Designing an antibody against a rhodanese domain-containing protein

The target is a rhodanese domain-containing protein, possibly just one domain of it. The antibody's site spans loops near the N-terminus, two helical stretches, and neighboring strands and loops, mixing hydrophobic and charged side chains.

Target sequence: MKKILLPLLSVFSLSVFADFTSLNTEQTQQAIKNGVAIIDIRRPDEFQRYGTIPSAHKLTFFDERGQYNTTEWLKKFRKIVKDKDQPFILVCAHANRTKTVGRFLSNKLGYTNSQELSGGIINGWIDKGLATTKIAAGEGKPWYKLW

Starting antibody Fv: VH: EVQLQQSGPELVQPGASVKISCKTSGYTFTNRVIHWVKQSHGKSLEWIGGINARNGRTSYKQSFKDKATLTVDKSSSTAYMELNSLTSEDSAVYYCATGGFLYWGQGTLVTVSA VL: DILLTQSPAILSVSPGERVSFSCRASQSVYIFLHWFQQRINGSPRLLIEYAVFLMSGIPSRFSGSGSGTDFTLTINSVESEDIADYYCQQSESEQYTFGSGTKLEIK

All structures and binding outcomes here are computed, and none has been checked by experiment. Antibody residues carry H: (heavy) or L: (light), target residues have no prefix, and numbering is sequential along each chain. Each variant is made from, and compared with, the best design so far, called the incumbent.

1. L:E94S replaces a CDR-L3 glutamate that rests against Phe17. Predicted affinity decreases, so the starting design stays. Serine makes no lasting contact, probably because it is too short to reach this target loop.

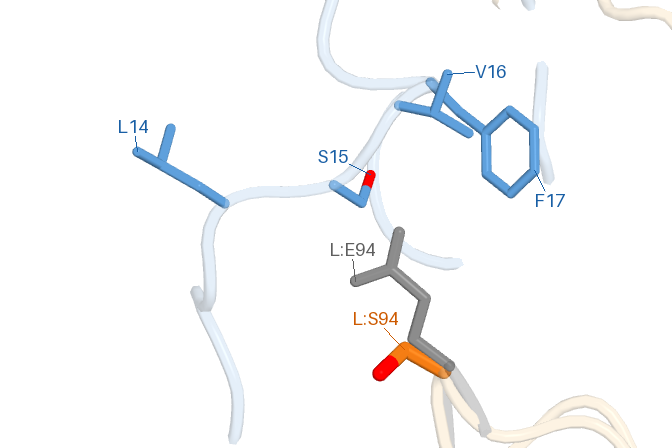
L:E94S beside Leu14 through Phe17, with the old side chain gray, the new one orange and target residues blue. The close-ups each come from a single predicted structure, whose polar contacts are dashed; some don't hold up in repeat predictions, and the text doesn't count them.

2. L:M55E changes a CDR-L2 methionine that only grazes Arg78. The variant is predicted to bind better and becomes the incumbent. Glutamate forms a salt bridge with Arg78, joining L:Glu49, and this charge pairing likely explains the gain. Elsewhere, H:Leu102 comes to lie against Asp83.

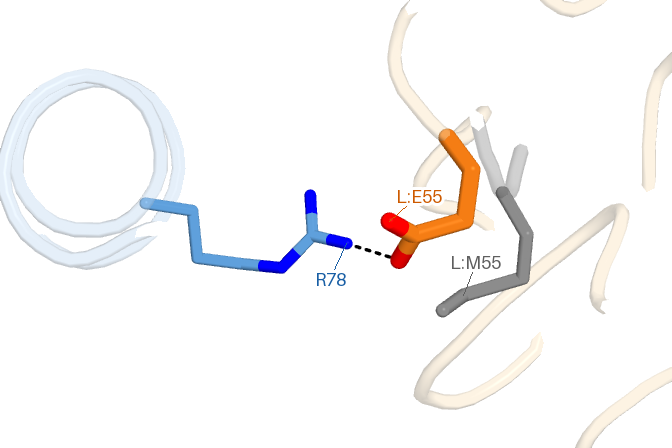
L:M55E beside Arg78.

3. L:I31L swaps a CDR-L1 isoleucine that leans on Ile4. Predicted affinity is essentially unchanged, and isoleucine stays. Leucine touches Ile4 too, suggesting that either branching pattern serves.

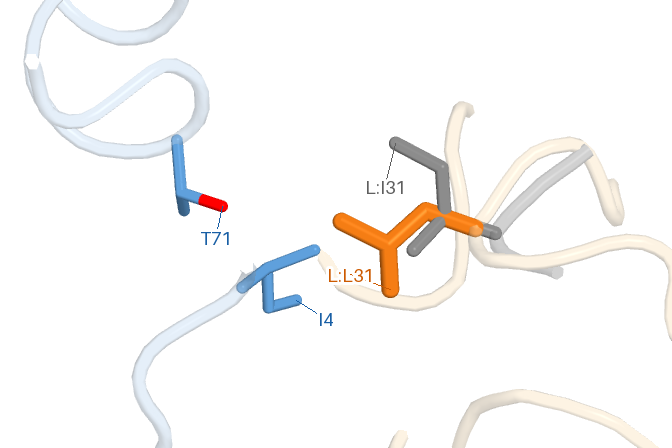
L:I31L with Ile4 and Thr71.

4. L:E55L replaces the glutamate paired with Arg78, while L:E94D shortens one that now hydrogen-bonds to Ser15 and the Val16 backbone. The pair is expected to reduce affinity and is dropped. Leucine merely brushes Arg78, and aspartate only skims Leu14. Lost charge pairing, lost reach or both could be responsible.

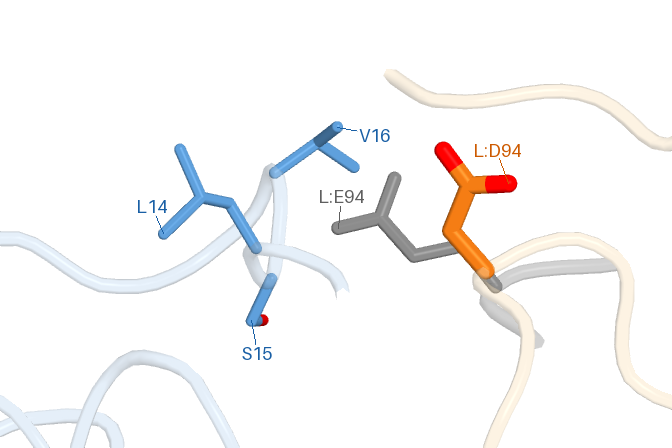
L:E94D with Leu14, Ser15 and Val16.

5. H:L102A trims the CDR-H3 leucine lying against Asp83, and L:L54P replaces a CDR-L2 leucine at the fringe of Arg78. Predicted affinity decreases sharply, so neither is kept. Alanine has no stable contact, proline remains marginal, and CDR-H1 loses backbone hydrogen bonds to Asp85 and Asn113. Reduced packing or proline's backbone constraint may shift the whole fit.

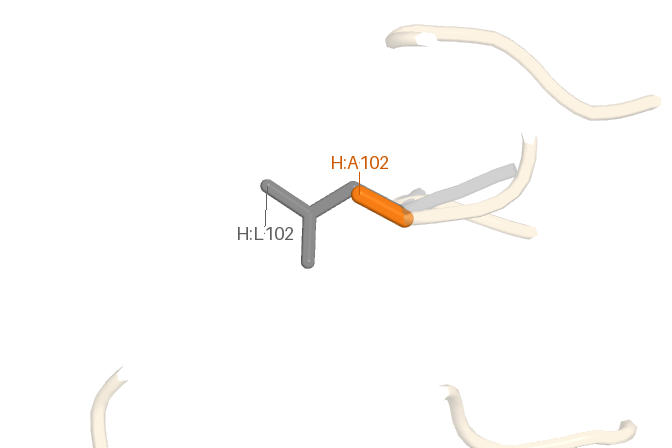
H:L102A, with the old binder laid onto the new pose and no target residue near enough to draw.

6. H:G50F and H:G100L add side chains to glycines that lightly touch Phe17 (from CDR-H2) and Lys84 and Asp85 (from CDR-H3). The combination is computed to be strongly unfavorable and is discarded. The variant cannot be placed reliably on the target, so its contacts are unknown. Crowding or lost backbone freedom at either position is plausible.

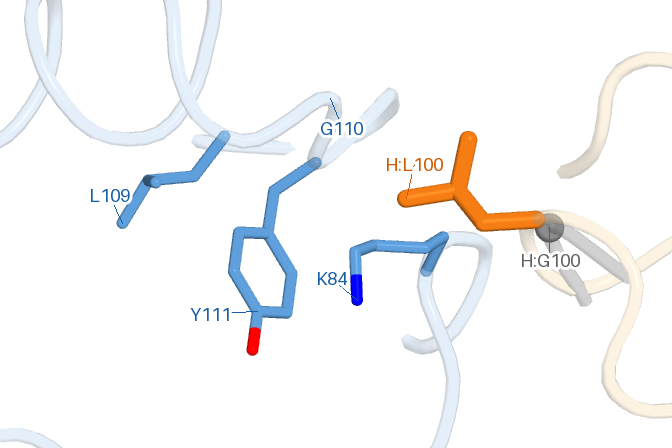
H:G100L laid onto the earlier design's pose, with Lys84, Leu109, Gly110 and Tyr111.

7. H:V33Y enlarges a CDR-H1 valine that touches Phe17 and Thr112 and bonds through its backbone to Asp85. H:R54S removes a CDR-H2 arginine that pairs with Asp19 and hydrogen-bonds to Asn113. This variant is predicted to bind much worse, and the incumbent stands. Tyrosine keeps valine's contacts, but serine holds neither of arginine's partners. That loss is a likely cause, though tyrosine's bulk may contribute.

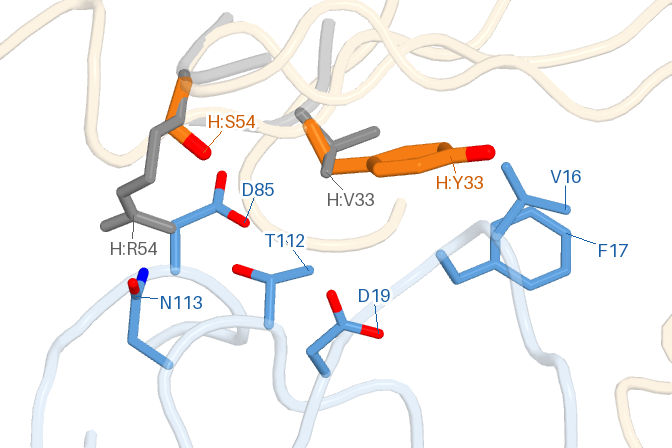
H:V33Y and H:R54S with Phe17, Asp19, Asp85, Thr112 and Asn113.

8. H:N52R in CDR-H2 and L:Y30W in CDR-L1 replace residues with no persistent target contact in the incumbent. Predicted affinity increases, and both are carried forward. Arginine lies against Phe17 and Thr112, forms a salt bridge with Asp19, and hydrogen-bonds to Asn113 and the Thr112 backbone. Tryptophan meets Pro7. Both larger side chains seem to close gaps, so neither can take sole credit.

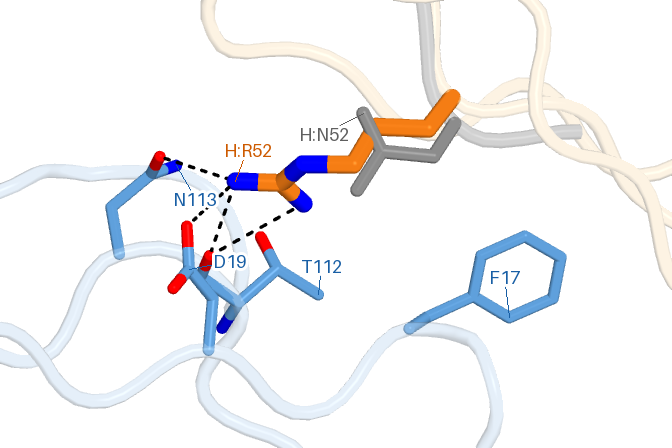
H:N52R with Phe17, Asp19, Thr112 and Asn113.

9. L:Y50F removes the hydroxyl from a CDR-L2 tyrosine that hydrogen-bonds to Lys84 and the Leu109 backbone. Predicted binding holds level, and tyrosine is retained. Phenylalanine loses those bonds but still presses against both residues. Ring packing may matter more here, or contacts gained around Ser15 and Phe17 may compensate.

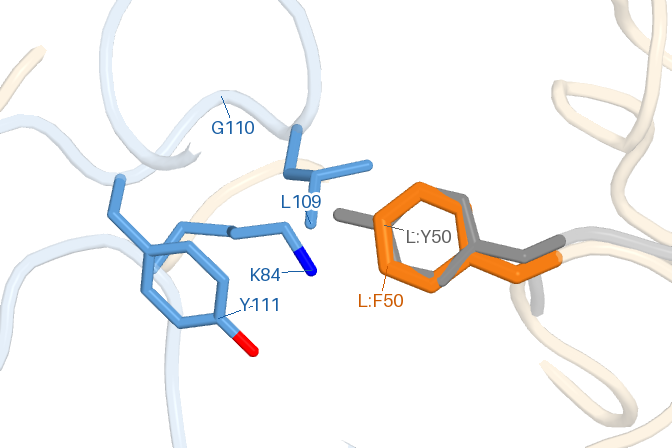
L:Y50F with Lys84, Leu109, Gly110 and Tyr111.

10. H:R52K replaces the arginine engaging Phe17, Asp19, Thr112 and Asn113. L:F53L replaces a CDR-L2 ring lying along the helix at Thr71, Leu74, Lys75 and Arg78. Together they are computed to be about neutral and are not adopted. Lysine lacks the salt bridge but hydrogen-bonds to Asn113 and the Phe17 and Thr112 backbones, while leucine keeps the helix contacts. Each apparently preserves enough of the old chemistry.

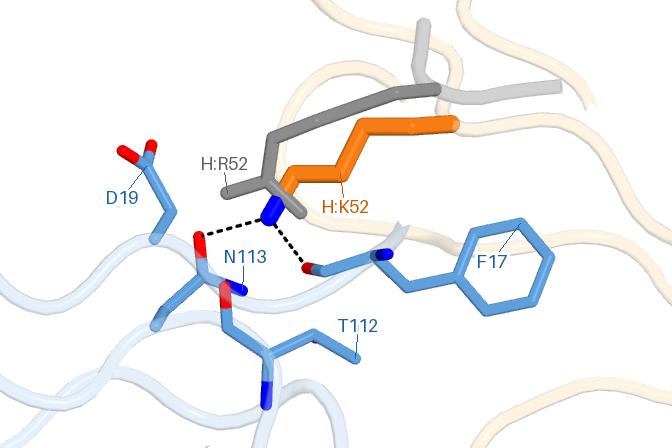
H:R52K with Phe17, Asp19, Thr112 and Asn113.

11. H:R52N returns that same arginine to asparagine, and L:E94D shortens the glutamate touching Ser15 and Val16. A large decrease in predicted affinity leaves the incumbent in place. Asparagine scarcely reaches Phe17, and aspartate has no regular partner. Both are probably too short, though their separate costs are unknown.

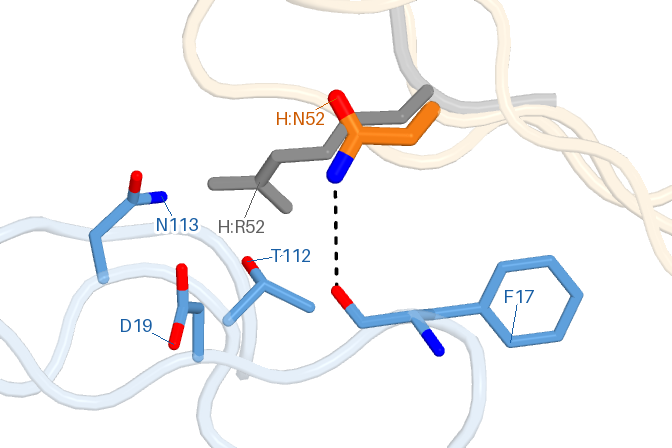
H:R52N with Phe17, Asp19, Thr112 and Asn113.

12. L:F53Y adds a hydroxyl to the ring covering Thr71, Leu74, Lys75 and Arg78. The variant is predicted to bind about as well and is set aside. Tyrosine keeps the packing and adds a hydrogen bond to the Thr71 backbone, which may only repay the cost of displacing water.

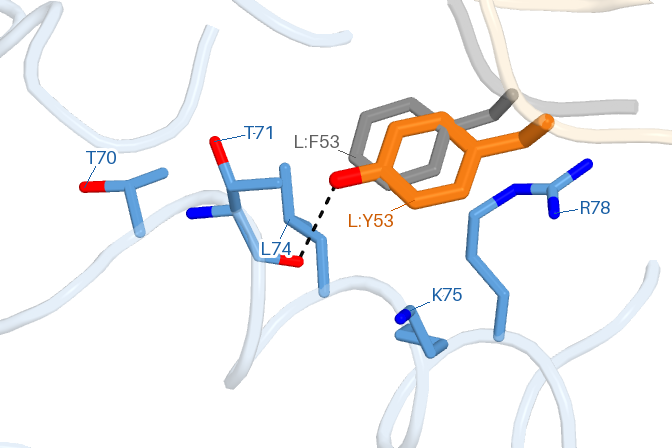
L:F53Y with Thr70, Thr71, Leu74, Lys75 and Arg78.

13. In CDR-H1, H:Y27F changes a tyrosine touching Asp85 and Gln86, and H:R32Y replaces an arginine salt-bridged to Asp83 and Asp85. Predicted affinity hardly moves, and neither is kept. Phenylalanine loses contact, while the new tyrosine lies against both aspartates and hydrogen-bonds to Asp83. These contacts, plus a salt bridge from H:Arg57 to Asp19, may offset the losses.

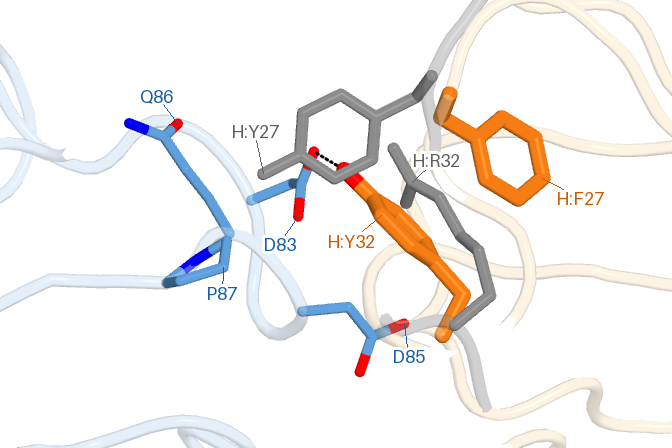
H:R32Y and H:Y27F with Asp83, Asp85, Gln86 and Pro87.

14. H:N31Y replaces a CDR-H1 asparagine that touches Pro87 and bonds through its backbone to Asn113. Little change in affinity is expected, so asparagine stays. Tyrosine preserves both contacts and adds packing against Asn113. The backbone bond needs no particular side chain, which may explain the tolerance.

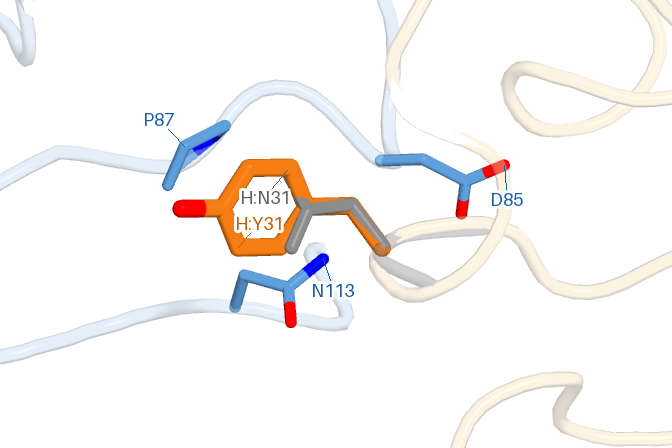
H:N31Y with Asp85, Pro87 and Asn113.

15. L:F32L replaces a CDR-L1 ring touching Leu6, Lys108 and Leu109, and L:F53L replaces the ring spanning Thr71 to Arg78. The pair is expected to enhance affinity and gives the new incumbent. L:Leu32 retains only Lys108, and L:Leu53 retains Leu74, Lys75 and Arg78, so their own contacts do not explain the gain. Smaller side chains may let others settle: L:Trp30 leaves Pro7 and meets Phe104, and H:Trp47 regains Phe17.

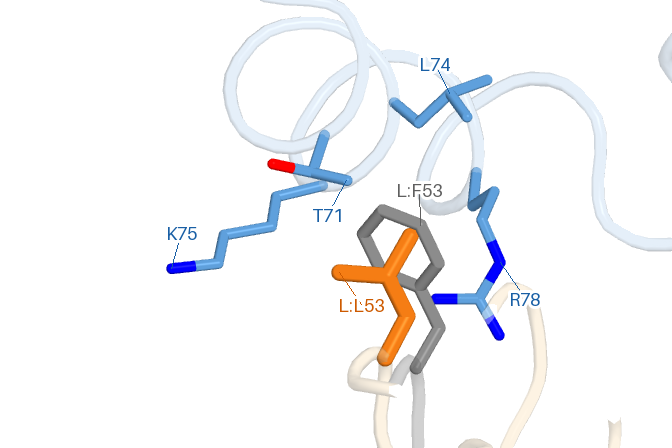
L:F53L with Thr71, Leu74, Lys75 and Arg78.

16. H:S59M lengthens a CDR-H2 serine beside Val16 and Phe17. The replacement is computed to be roughly neutral and is not taken up. Methionine touches the same residues, so its extra length appears to offer little.

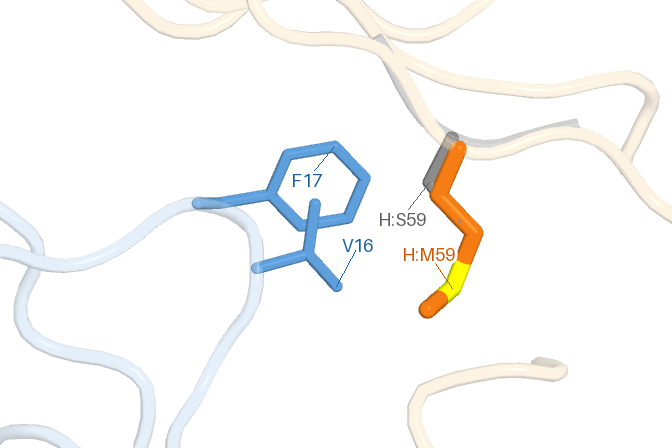
H:S59M with Val16 and Phe17.

The best design overall is variant 15, carrying H:N52R, L:Y30W, L:F32L, L:F53L and L:M55E. It is predicted to bind far better than the starting antibody, and its interface is modelled with confidence.

Final sequence: VH: EVQLQQSGPELVQPGASVKISCKTSGYTFTNRVIHWVKQSHGKSLEWIGGIRARNGRTSYKQSFKDKATLTVDKSSSTAYMELNSLTSEDSAVYYCATGGFLYWGQGTLVTVSA VL: DILLTQSPAILSVSPGERVSFSCRASQSVWILLHWFQQRINGSPRLLIEYAVLLESGIPSRFSGSGSGTDFTLTINSVESEDIADYYCQQSESEQYTFGSGTKLEIK

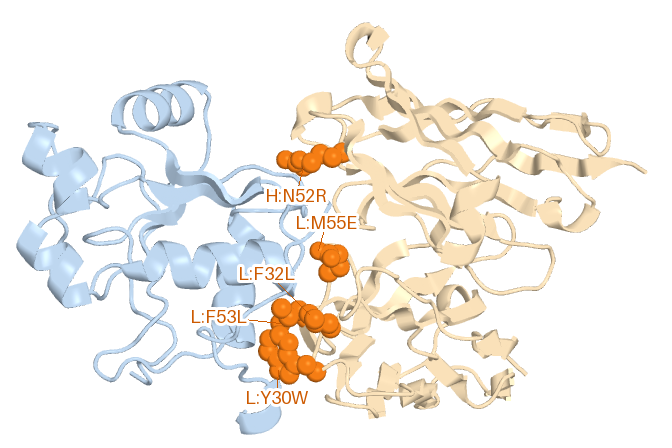
The final complex, with the target pale blue, the binder pale orange and side chains that differ from the start as orange spheres.

Against this target, the predictions favor acidic light-chain residues facing its basic ones: L:Glu55 at Arg78, L:Glu49 at Arg78 and Lys84, and L:Glu92 at Lys108. Of these, only L:Glu55 is tested, and it gives the one gain traced to a single replacement. Glutamate's reach also suits L:Glu94, beside Ser15 through Phe17.

On the heavy chain, the predictions favor long, basic hydrogen-bond donors near Asp19 and Asn113, as with H:Arg52 and H:Arg54. H:Val33, H:His35 and H:Trp47 gather around Phe17, while H:Arg32 and CDR-H3 meet Asp83 and Asp85. Along the helices, L:Leu32 and L:Leu53 are favored together over phenylalanines, with the large ring of L:Trp30 against Phe104.

Extra ring hydroxyls bring no clear predicted benefit. The changes to avoid are shortening L:Glu94 and, on the evidence of paired replacements only, shrinking H:Arg52, H:Arg54 or H:Leu102 to small residues, adding bulk at H:Val33, H:Gly50 or H:Gly100, neutralizing L:Glu55, and putting proline in place of L:Leu54.